Biochemist: How does an antibody grip a surface that mixes exposed strand backbone, greasy side chains and positive charges? The target is YcfA, a predicted RNA-binding protein of the HicA-like family from Alphaproteobacteria.

Target: MLTSSREIIRRLEREGWTLVRVTGSHHVFKNPASGNTLVVPHPKKDLGKGLVRAIYKGAGWNPD

Starting Fv: VH: EVQLVQSGAEVKKPGSSVKVSCKASGGTASTIAYSWVRQAPGQGLEWMGVIKLYDGDTNYAQKFQGRVTITADESTSTAYMELSSLRSEDTAVYYCAREEFSVVGGPVGGYWGQGTLVTVSS VL: NFMLTQPHSVSESPGKTVTISCTRSSGSISLYAVQWYQQRPGSAPTTVIYDNTKRQSGVPDRFSGSIDSSSNSASLTISGLKTEDEADYYCQSSDSSDNSEVFGGGTKLTVL

This is the structural model for those sequences.
Amino acid sequence: MLTSSREIIRRLEREGWTLVRVTGSHHVFKNPASGNTLVVPHPKKDLGKGLVRAIYKGAGWNPD
Amino acid sequence: EVQLVQSGAEVKKPGSSVKVSCKASGGTASTIAYSWVRQAPGQGLEWMGVIKLYDGDTNYAQKFQGRVTITADESTSTAYMELSSLRSEDTAVYYCAREEFSVVGGPVGGYWGQGTLVTVSS
Amino acid sequence: NFMLTQPHSVSESPGKTVTISCTRSSGSISLYAVQWYQQRPGSAPTTVIYDNTKRQSGVPDRFSGSIDSSSNSASLTISGLKTEDEADYYCQSSDSSDNSEVFGGGTKLTVL
Repeated sequence: MLTSSREIIRRLEREGWTLVRVTGSHHVFKNPASGNTLVVPHPKKDLGKGLVRAIYKGAGWNPD
Repeated sequence: EVQLVQSGAEVKKPGSSVKVSCKASGGTASTIAYSWVRQAPGQGLEWMGVIKLYDGDTNYAQKFQGRVTITADESTSTAYMELSSLRSEDTAVYYCAREEFSVVGGPVGGYWGQGTLVTVSS
Repeated sequence: NFMLTQPHSVSESPGKTVTISCTRSSGSISLYAVQWYQQRPGSAPTTVIYDNTKRQSGVPDRFSGSIDSSSNSASLTISGLKTEDEADYYCQSSDSSDNSEVFGGGTKLTVL
């Protein structure tokens, strides 16, 4: 699993998710094909595993 | 529904420090941030800084850099703000504010504590 | 680094509609979400609007938020004004480049 918020954001953007809002240090992404929304924190360090699993589930990603 | 209860009013001398607490009850959001905001008598709201609980990251307003420390204890659901080298112009009501986020639902909203009056007088 | 500019005061009669503006000096209002807070005299602030347009739970639907990209501003609109709406209103937004938060100067709403 990717645990870096920067790498997660890069993958989301590659898969067509677009940044639509920033609030605090949270990035709100939207998938224009599905209409789904995903909130990704942009911290200075790696995200915790629970938060990463929630992001993976919301993005439809398998953790490998 | 989240409730934020802050510690009581304090009277401090110039040059001393104050530590204000903010205890939360309720809430089950995926990620949380606590901000500290102050309001001098007759003035507007002034942001002091934030702590983000998911990684403990803090950011402080430049005006308070070096004098403010924001911490949190997740085991007691309590955030803290400590302001050092107090001056008379630090007399204000100090508020904690909590913002909640859901990974798939987006921002959920925010809550404010009741405020803590800190009076700095000689 | 940016500023949020609000009118110092607005007034309107009960039952009417008022709009409070909040203009961002730099960076796009459309990207950086705006929150609105109400502060009644002697009380702590409470959240009215978050994420530009979403009402906090318990806030009446006569409160609404909007943004306007062309003027780089946000607005809080209160319809069906009641005397209990008399309060100070603050907008707030962020700058992700330095993770700072900024409040507008506040607007005193008087209901005559």

Structural biologist: Every structure here, and every gain, loss or tie, is computed rather than measured. Numbering runs sequentially along each chain, and each design is compared with the incumbent, the best so far.

Biochemist: Does light N99→P push affinity up or down?

Structural biologist: Neither, by prediction. This CDR-L3 asparagine only grazes target S25, and proline makes no lasting contact, so there seems little to lose. Asparagine stays.

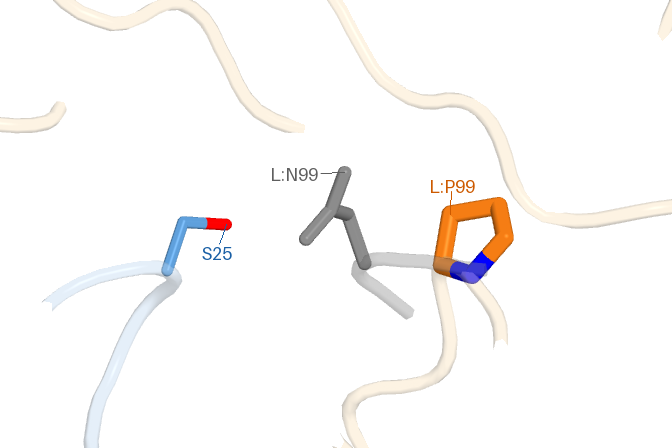
Light N99→P beside target S25, with the old side chain gray, the new one orange and the target blue. Here and below, any dashes link polar atoms that lie close in one sampled model; the text goes by what most predictions agree on, which may be fewer bonds.

Biochemist: Does heavy S102→M make the binder stick better?

Structural biologist: No, predicted binding stays roughly level. Either side chain in CDR-H3 merely brushes target V39. Heavy G105 gains a backbone hydrogen bond to target T37, but the incumbent stands.

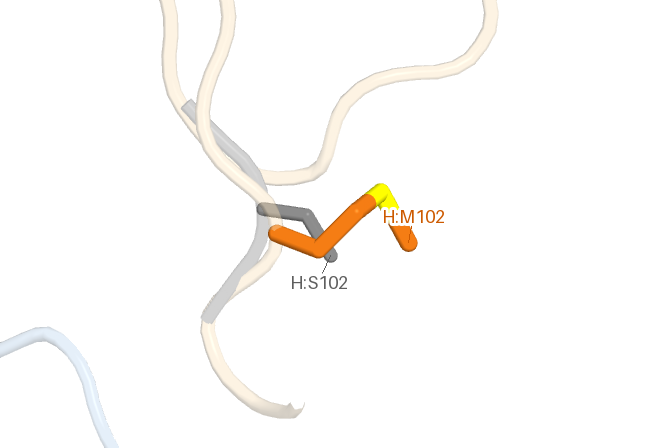
Heavy S102→M, with no target residue near enough to draw.

Biochemist: How does heavy Y54→M affect recognition?

Structural biologist: Modelled recognition looks essentially the same. This CDR-H2 position trades packing against target H26 and P41 for L51. Heavy E99 and F101 gain contacts with target T23 and V39 respectively, perhaps compensating. Tyrosine stays.

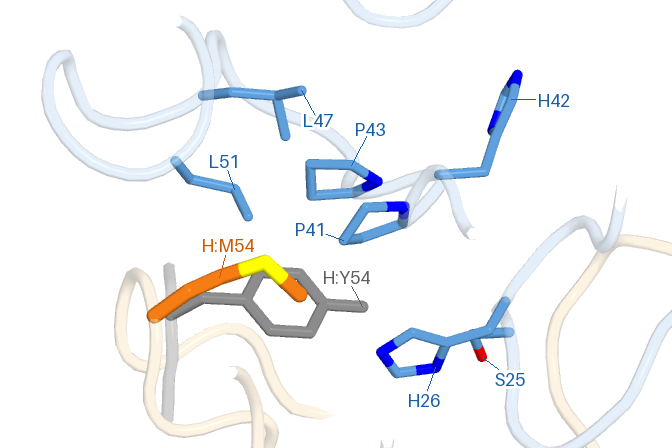
Heavy Y54→M near target H26, P41 and L51.

Biochemist: Would heavy T58→Q be an upgrade?

Structural biologist: More of a wash, by prediction. Neither polar side chain in CDR-H2 holds any contact with the target, and the swap is dropped.

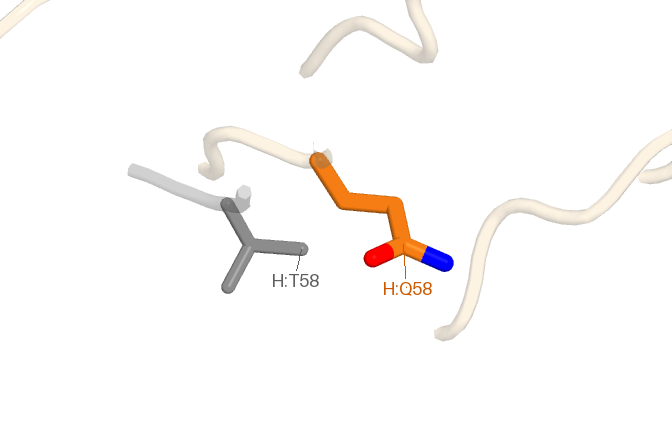
Heavy T58→Q, with no target residue near enough to draw.

Biochemist: True or false: heavy T31→I changes binding very little.

Structural biologist: False; predicted binding improves. In CDR-H1, threonine hydrogen-bonds to target H26 and touches L51. Isoleucine gives up that bond but nestles against target H26, V39 and L51, suggesting that this largely greasy patch prefers hydrocarbon to a hydroxyl. This becomes the incumbent.

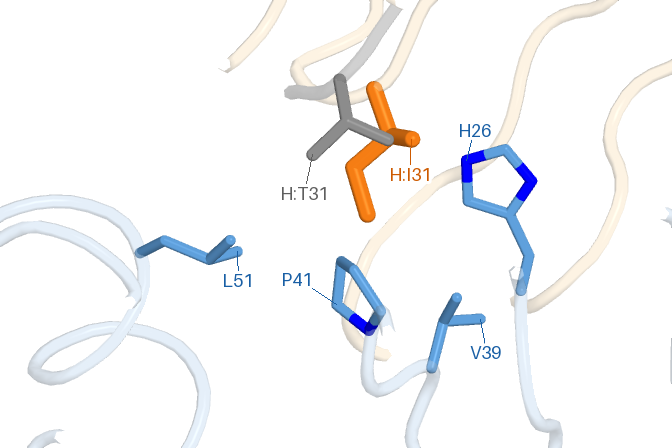
Heavy T31→I among target H26, V39, P41 and L51.

Biochemist: On that background, does heavy Y54→M move affinity up or down?

Structural biologist: Down, in the model. Tyrosine rests on target P41, whereas methionine turns to target L51. With heavy I31 now against that leucine, methionine may add too little to repay losing the ring. Tyrosine stays, and a swap's effect evidently depends on its neighbours.

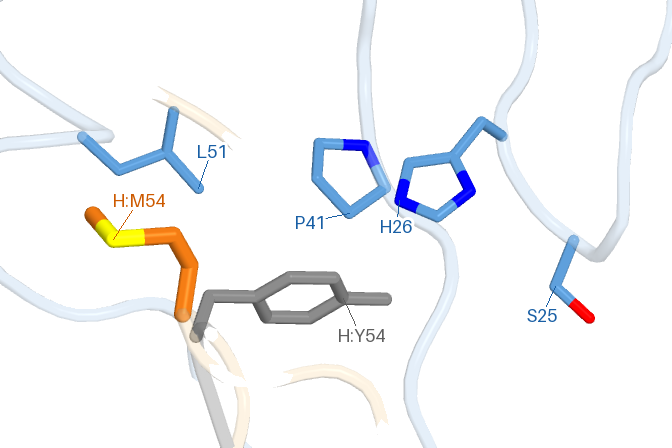
Heavy Y54→M near target S25, H26, P41 and L51.

Biochemist: Does light L31→W tighten the grip?

Structural biologist: No, predicted binding worsens. The CDR-L1 leucine lies across target strand residues L19, R21 and V22. Tryptophan keeps the backbone bond to V22 but packs against only L19, so its rigid ring probably fits less well. Light K54 also ends up near target R21, pairing like charges.

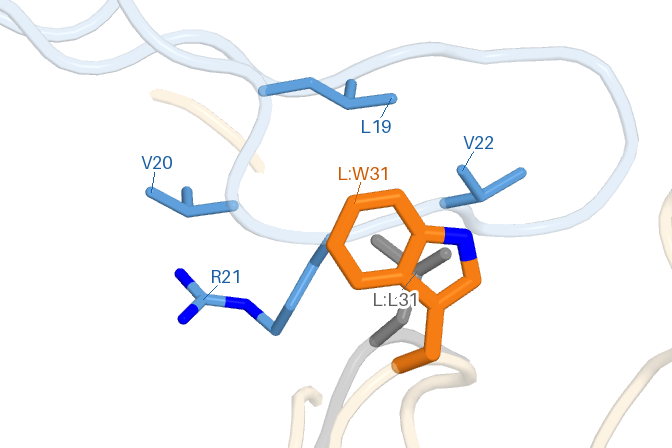
Light L31→W along target L19, V20, R21 and V22.

Biochemist: What does light L31→I do to recognition?

Structural biologist: Computed recognition is about unchanged. Isoleucine keeps the backbone bond and packing with target V22, exchanging L19 and R21 for V20. A similarly sized aliphatic group seems sufficient, though leucine remains.

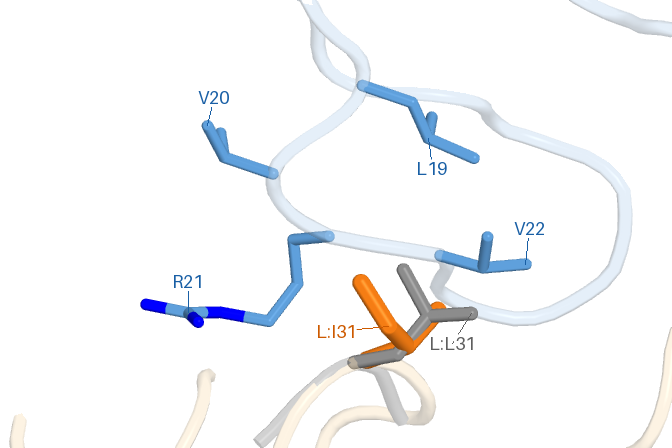
Light L31→I along target L19, V20, R21 and V22.

Biochemist: Suppose the swap is heavy V103→Y. An upgrade?

Structural biologist: No, a large predicted downgrade. This CDR-H3 valine bonds backbone to backbone with target V39 and tucks against target helix residues A54 and I55. Tyrosine reaches L51 and A54 but loses the bond and I55, while heavy I31 loses target L51. The ring is probably too bulky.

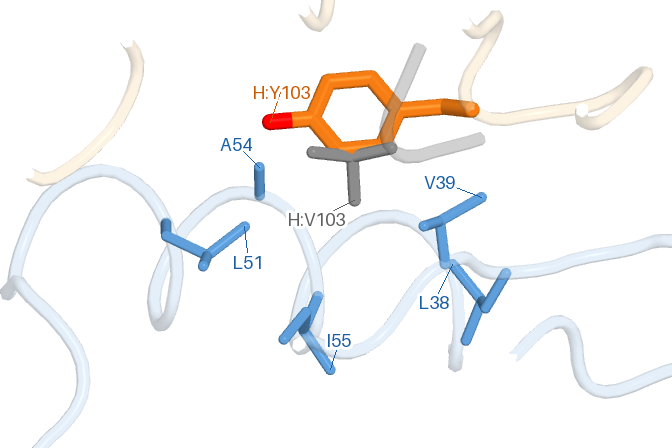
Heavy V103→Y near target V39, L51, A54 and I55.

Biochemist: True or false: heavy V103→W makes little difference.

Structural biologist: False; modelled binding deteriorates. Tryptophan leaves target A54 and I55 for V39, P41 and L51, again costing heavy I31 its contact with that leucine. The backbone bond survives, which may explain a milder loss than with tyrosine.

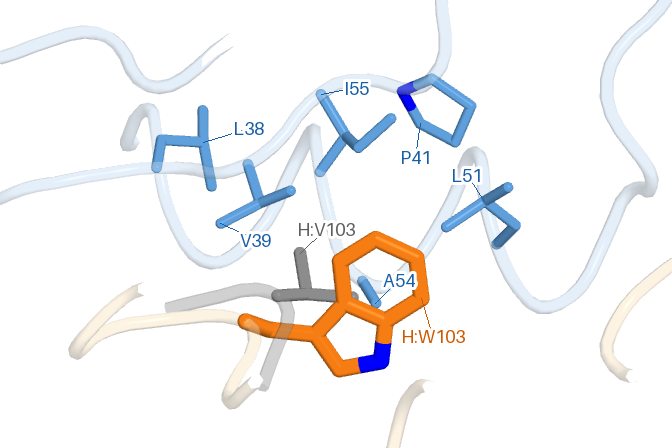
Heavy V103→W near target V39, P41, L51, A54 and I55.

Biochemist: Does light N99→G raise or lower affinity?

Structural biologist: Neither, the prediction suggests. Asparagine skims target loop residues G24 and S25, and glycine skims just G24. The side chain looks dispensable, but the incumbent holds.

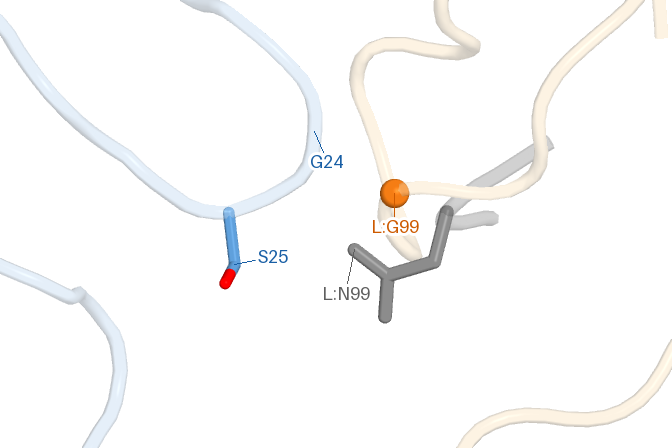
Light N99→G beside target G24 and S25.

Biochemist: Does light Y32→F make it stick better?

Structural biologist: No, expected binding stays about where it is. Both rings in CDR-L1 lean on target V22, so the hydroxyl apparently adds little. Tyrosine is retained.

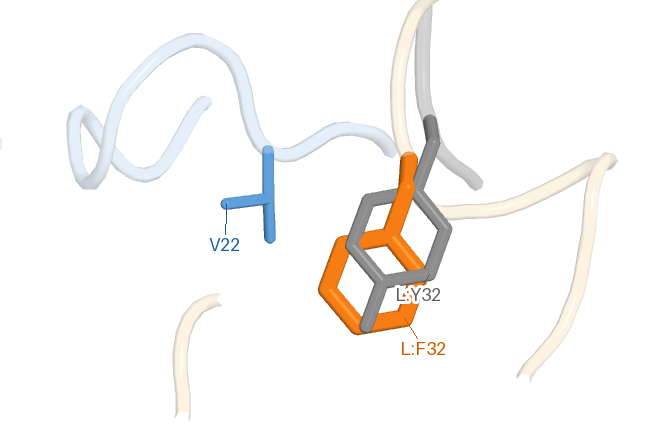
Light Y32→F beside target V22.

Biochemist: How does recognition respond to heavy A33→D?

Structural biologist: Predicted recognition improves. The CDR-H1 alanine scarcely reaches target H26, whereas aspartate presses against it and forms a hydrogen bond, although heavy K52 stops packing there. A carboxylate is a good acceptor for a histidine NH, plausibly explaining the gain. This is the new incumbent.

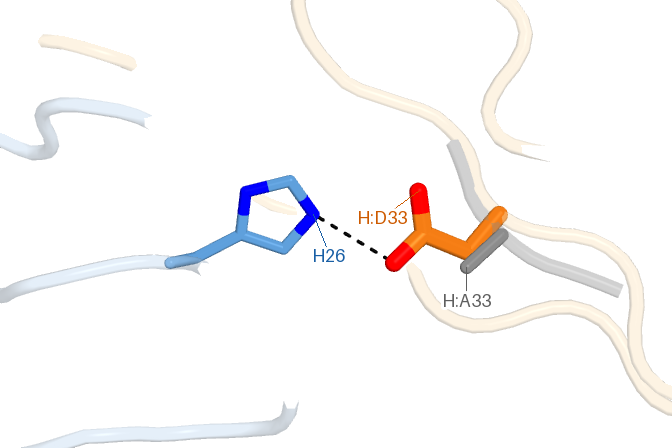
Heavy A33→D beside target H26.

Biochemist: Would heavy D33→N then be an upgrade?

Structural biologist: No, a computed downgrade. Asparagine keeps both interactions with target H26 and bonds to the backbone of target G24, while light S94 loses its own bond there. That exchange or the missing charge could be responsible. Aspartate stays.

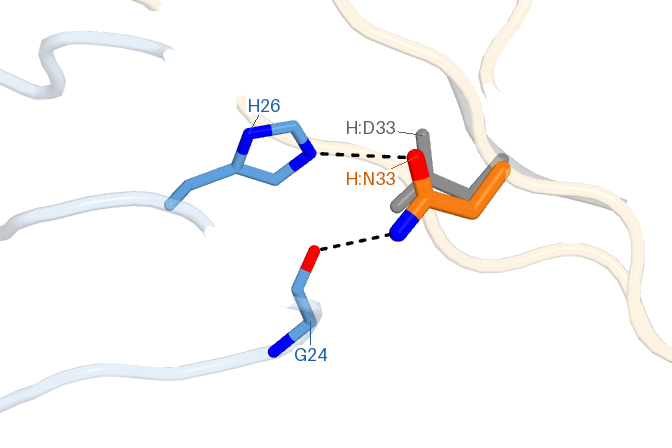
Heavy D33→N beside target G24 and H26.

Biochemist: True or false: heavy I31→P hardly alters binding.

Structural biologist: False; predicted binding deteriorates sharply. Proline retains target H26 but loses V39 and L51, and heavy P107 comes off target V28. Its short ring probably cannot fill the patch and may also constrain the loop.

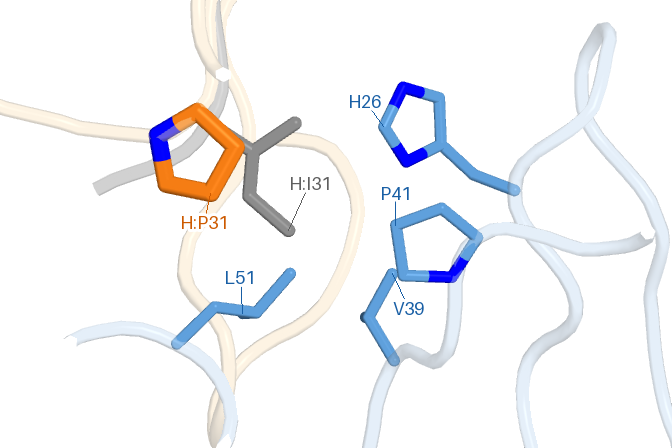
Heavy I31→P among target H26, V39, P41 and L51.

Biochemist: Which way does heavy V103→S push affinity?

Structural biologist: Far down, by prediction. Serine preserves the backbone bond to target V39 but loses the packing against A54 and I55. Alongside the aromatic swaps, that suggests this position needs to be both compact and nonpolar.

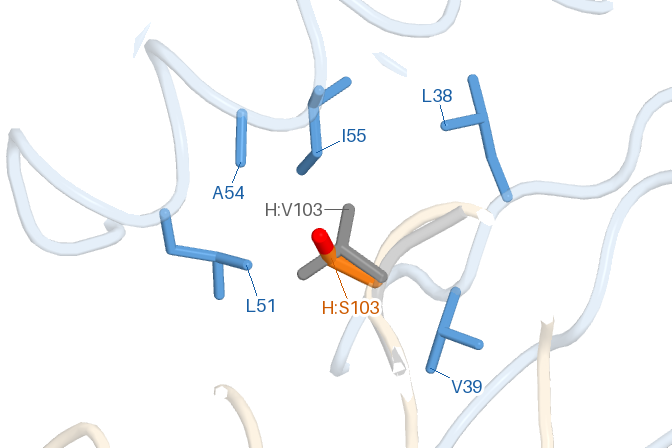
Heavy V103→S near target V39, A54 and I55.

Biochemist: Does light D51→Y help the binder hold on?

Structural biologist: No, modelled binding gets worse. The CDR-L2 aspartate forms a salt bridge with target R21. Tyrosine lies against target R21 and V28 instead, which apparently cannot replace the charge pairing.

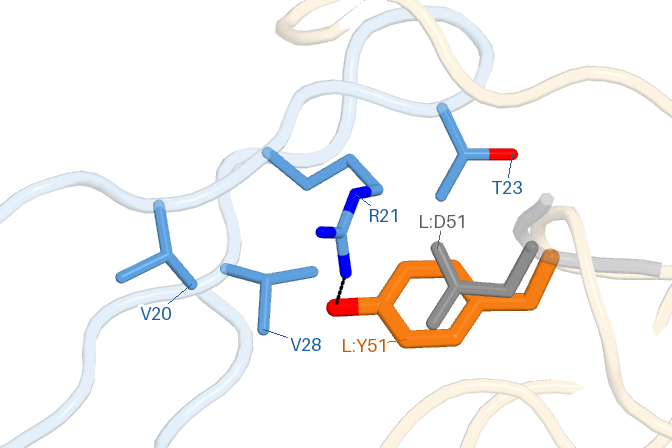
Light D51→Y near target R21 and V28.

Biochemist: What is the effect of heavy S102→L on recognition?

Structural biologist: Predicted recognition improves, and the swap is kept. Leucine, like serine, only brushes target V39. Heavy G105 gains a backbone bond to target T37, and heavy P107 loses target V28. The earlier methionine design gains that bond without benefit, so the contacts leave this result unexplained.

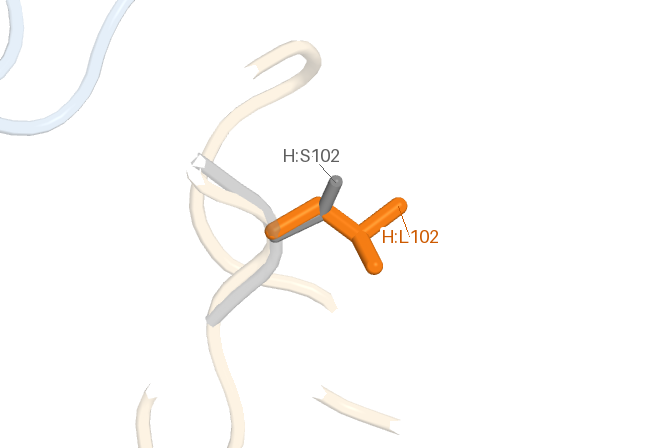
Heavy S102→L, with no target residue near enough to draw.

Biochemist: Which design comes out best overall?

Structural biologist: The one carrying heavy T31→I/A33→D/S102→L, which is predicted to bind far better than the start, with a confidently modelled interface.

Final Fv: VH: EVQLVQSGAEVKKPGSSVKVSCKASGGTASIIDYSWVRQAPGQGLEWMGVIKLYDGDTNYAQKFQGRVTITADESTSTAYMELSSLRSEDTAVYYCAREEFLVVGGPVGGYWGQGTLVTVSS VL: NFMLTQPHSVSESPGKTVTISCTRSSGSISLYAVQWYQQRPGSAPTTVIYDNTKRQSGVPDRFSGSIDSSSNSASLTISGLKTEDEADYYCQSSDSSDNSEVFGGGTKLTVL

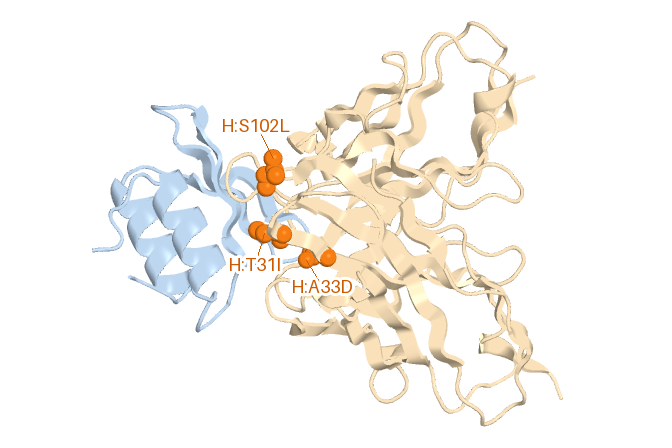
The whole final complex, with the target pale blue, the binder pale orange and side chains differing from the start as orange spheres.

Biochemist: So what does this target want from a binder?

Structural biologist: The predictions favor branched hydrocarbon on its greasy patch: isoleucine at heavy 31 against target V39 and L51, and valine at heavy 103 against target A54 and I55. They favor aspartate at heavy 33 for target H26 and at light 51 for target R21. Leucine or isoleucine suits light 31, and either tyrosine or phenylalanine suits light 32. Tyrosine is preferred at heavy 54 once heavy I31 is present, and leucine at heavy 102 for unclear reasons. Backbone bonds to target V22, T37 and V39 frame these contacts.

They disfavor aromatic bulk or serine at heavy 103, proline at heavy 31, tryptophan at light 31, and giving up either of those aspartates.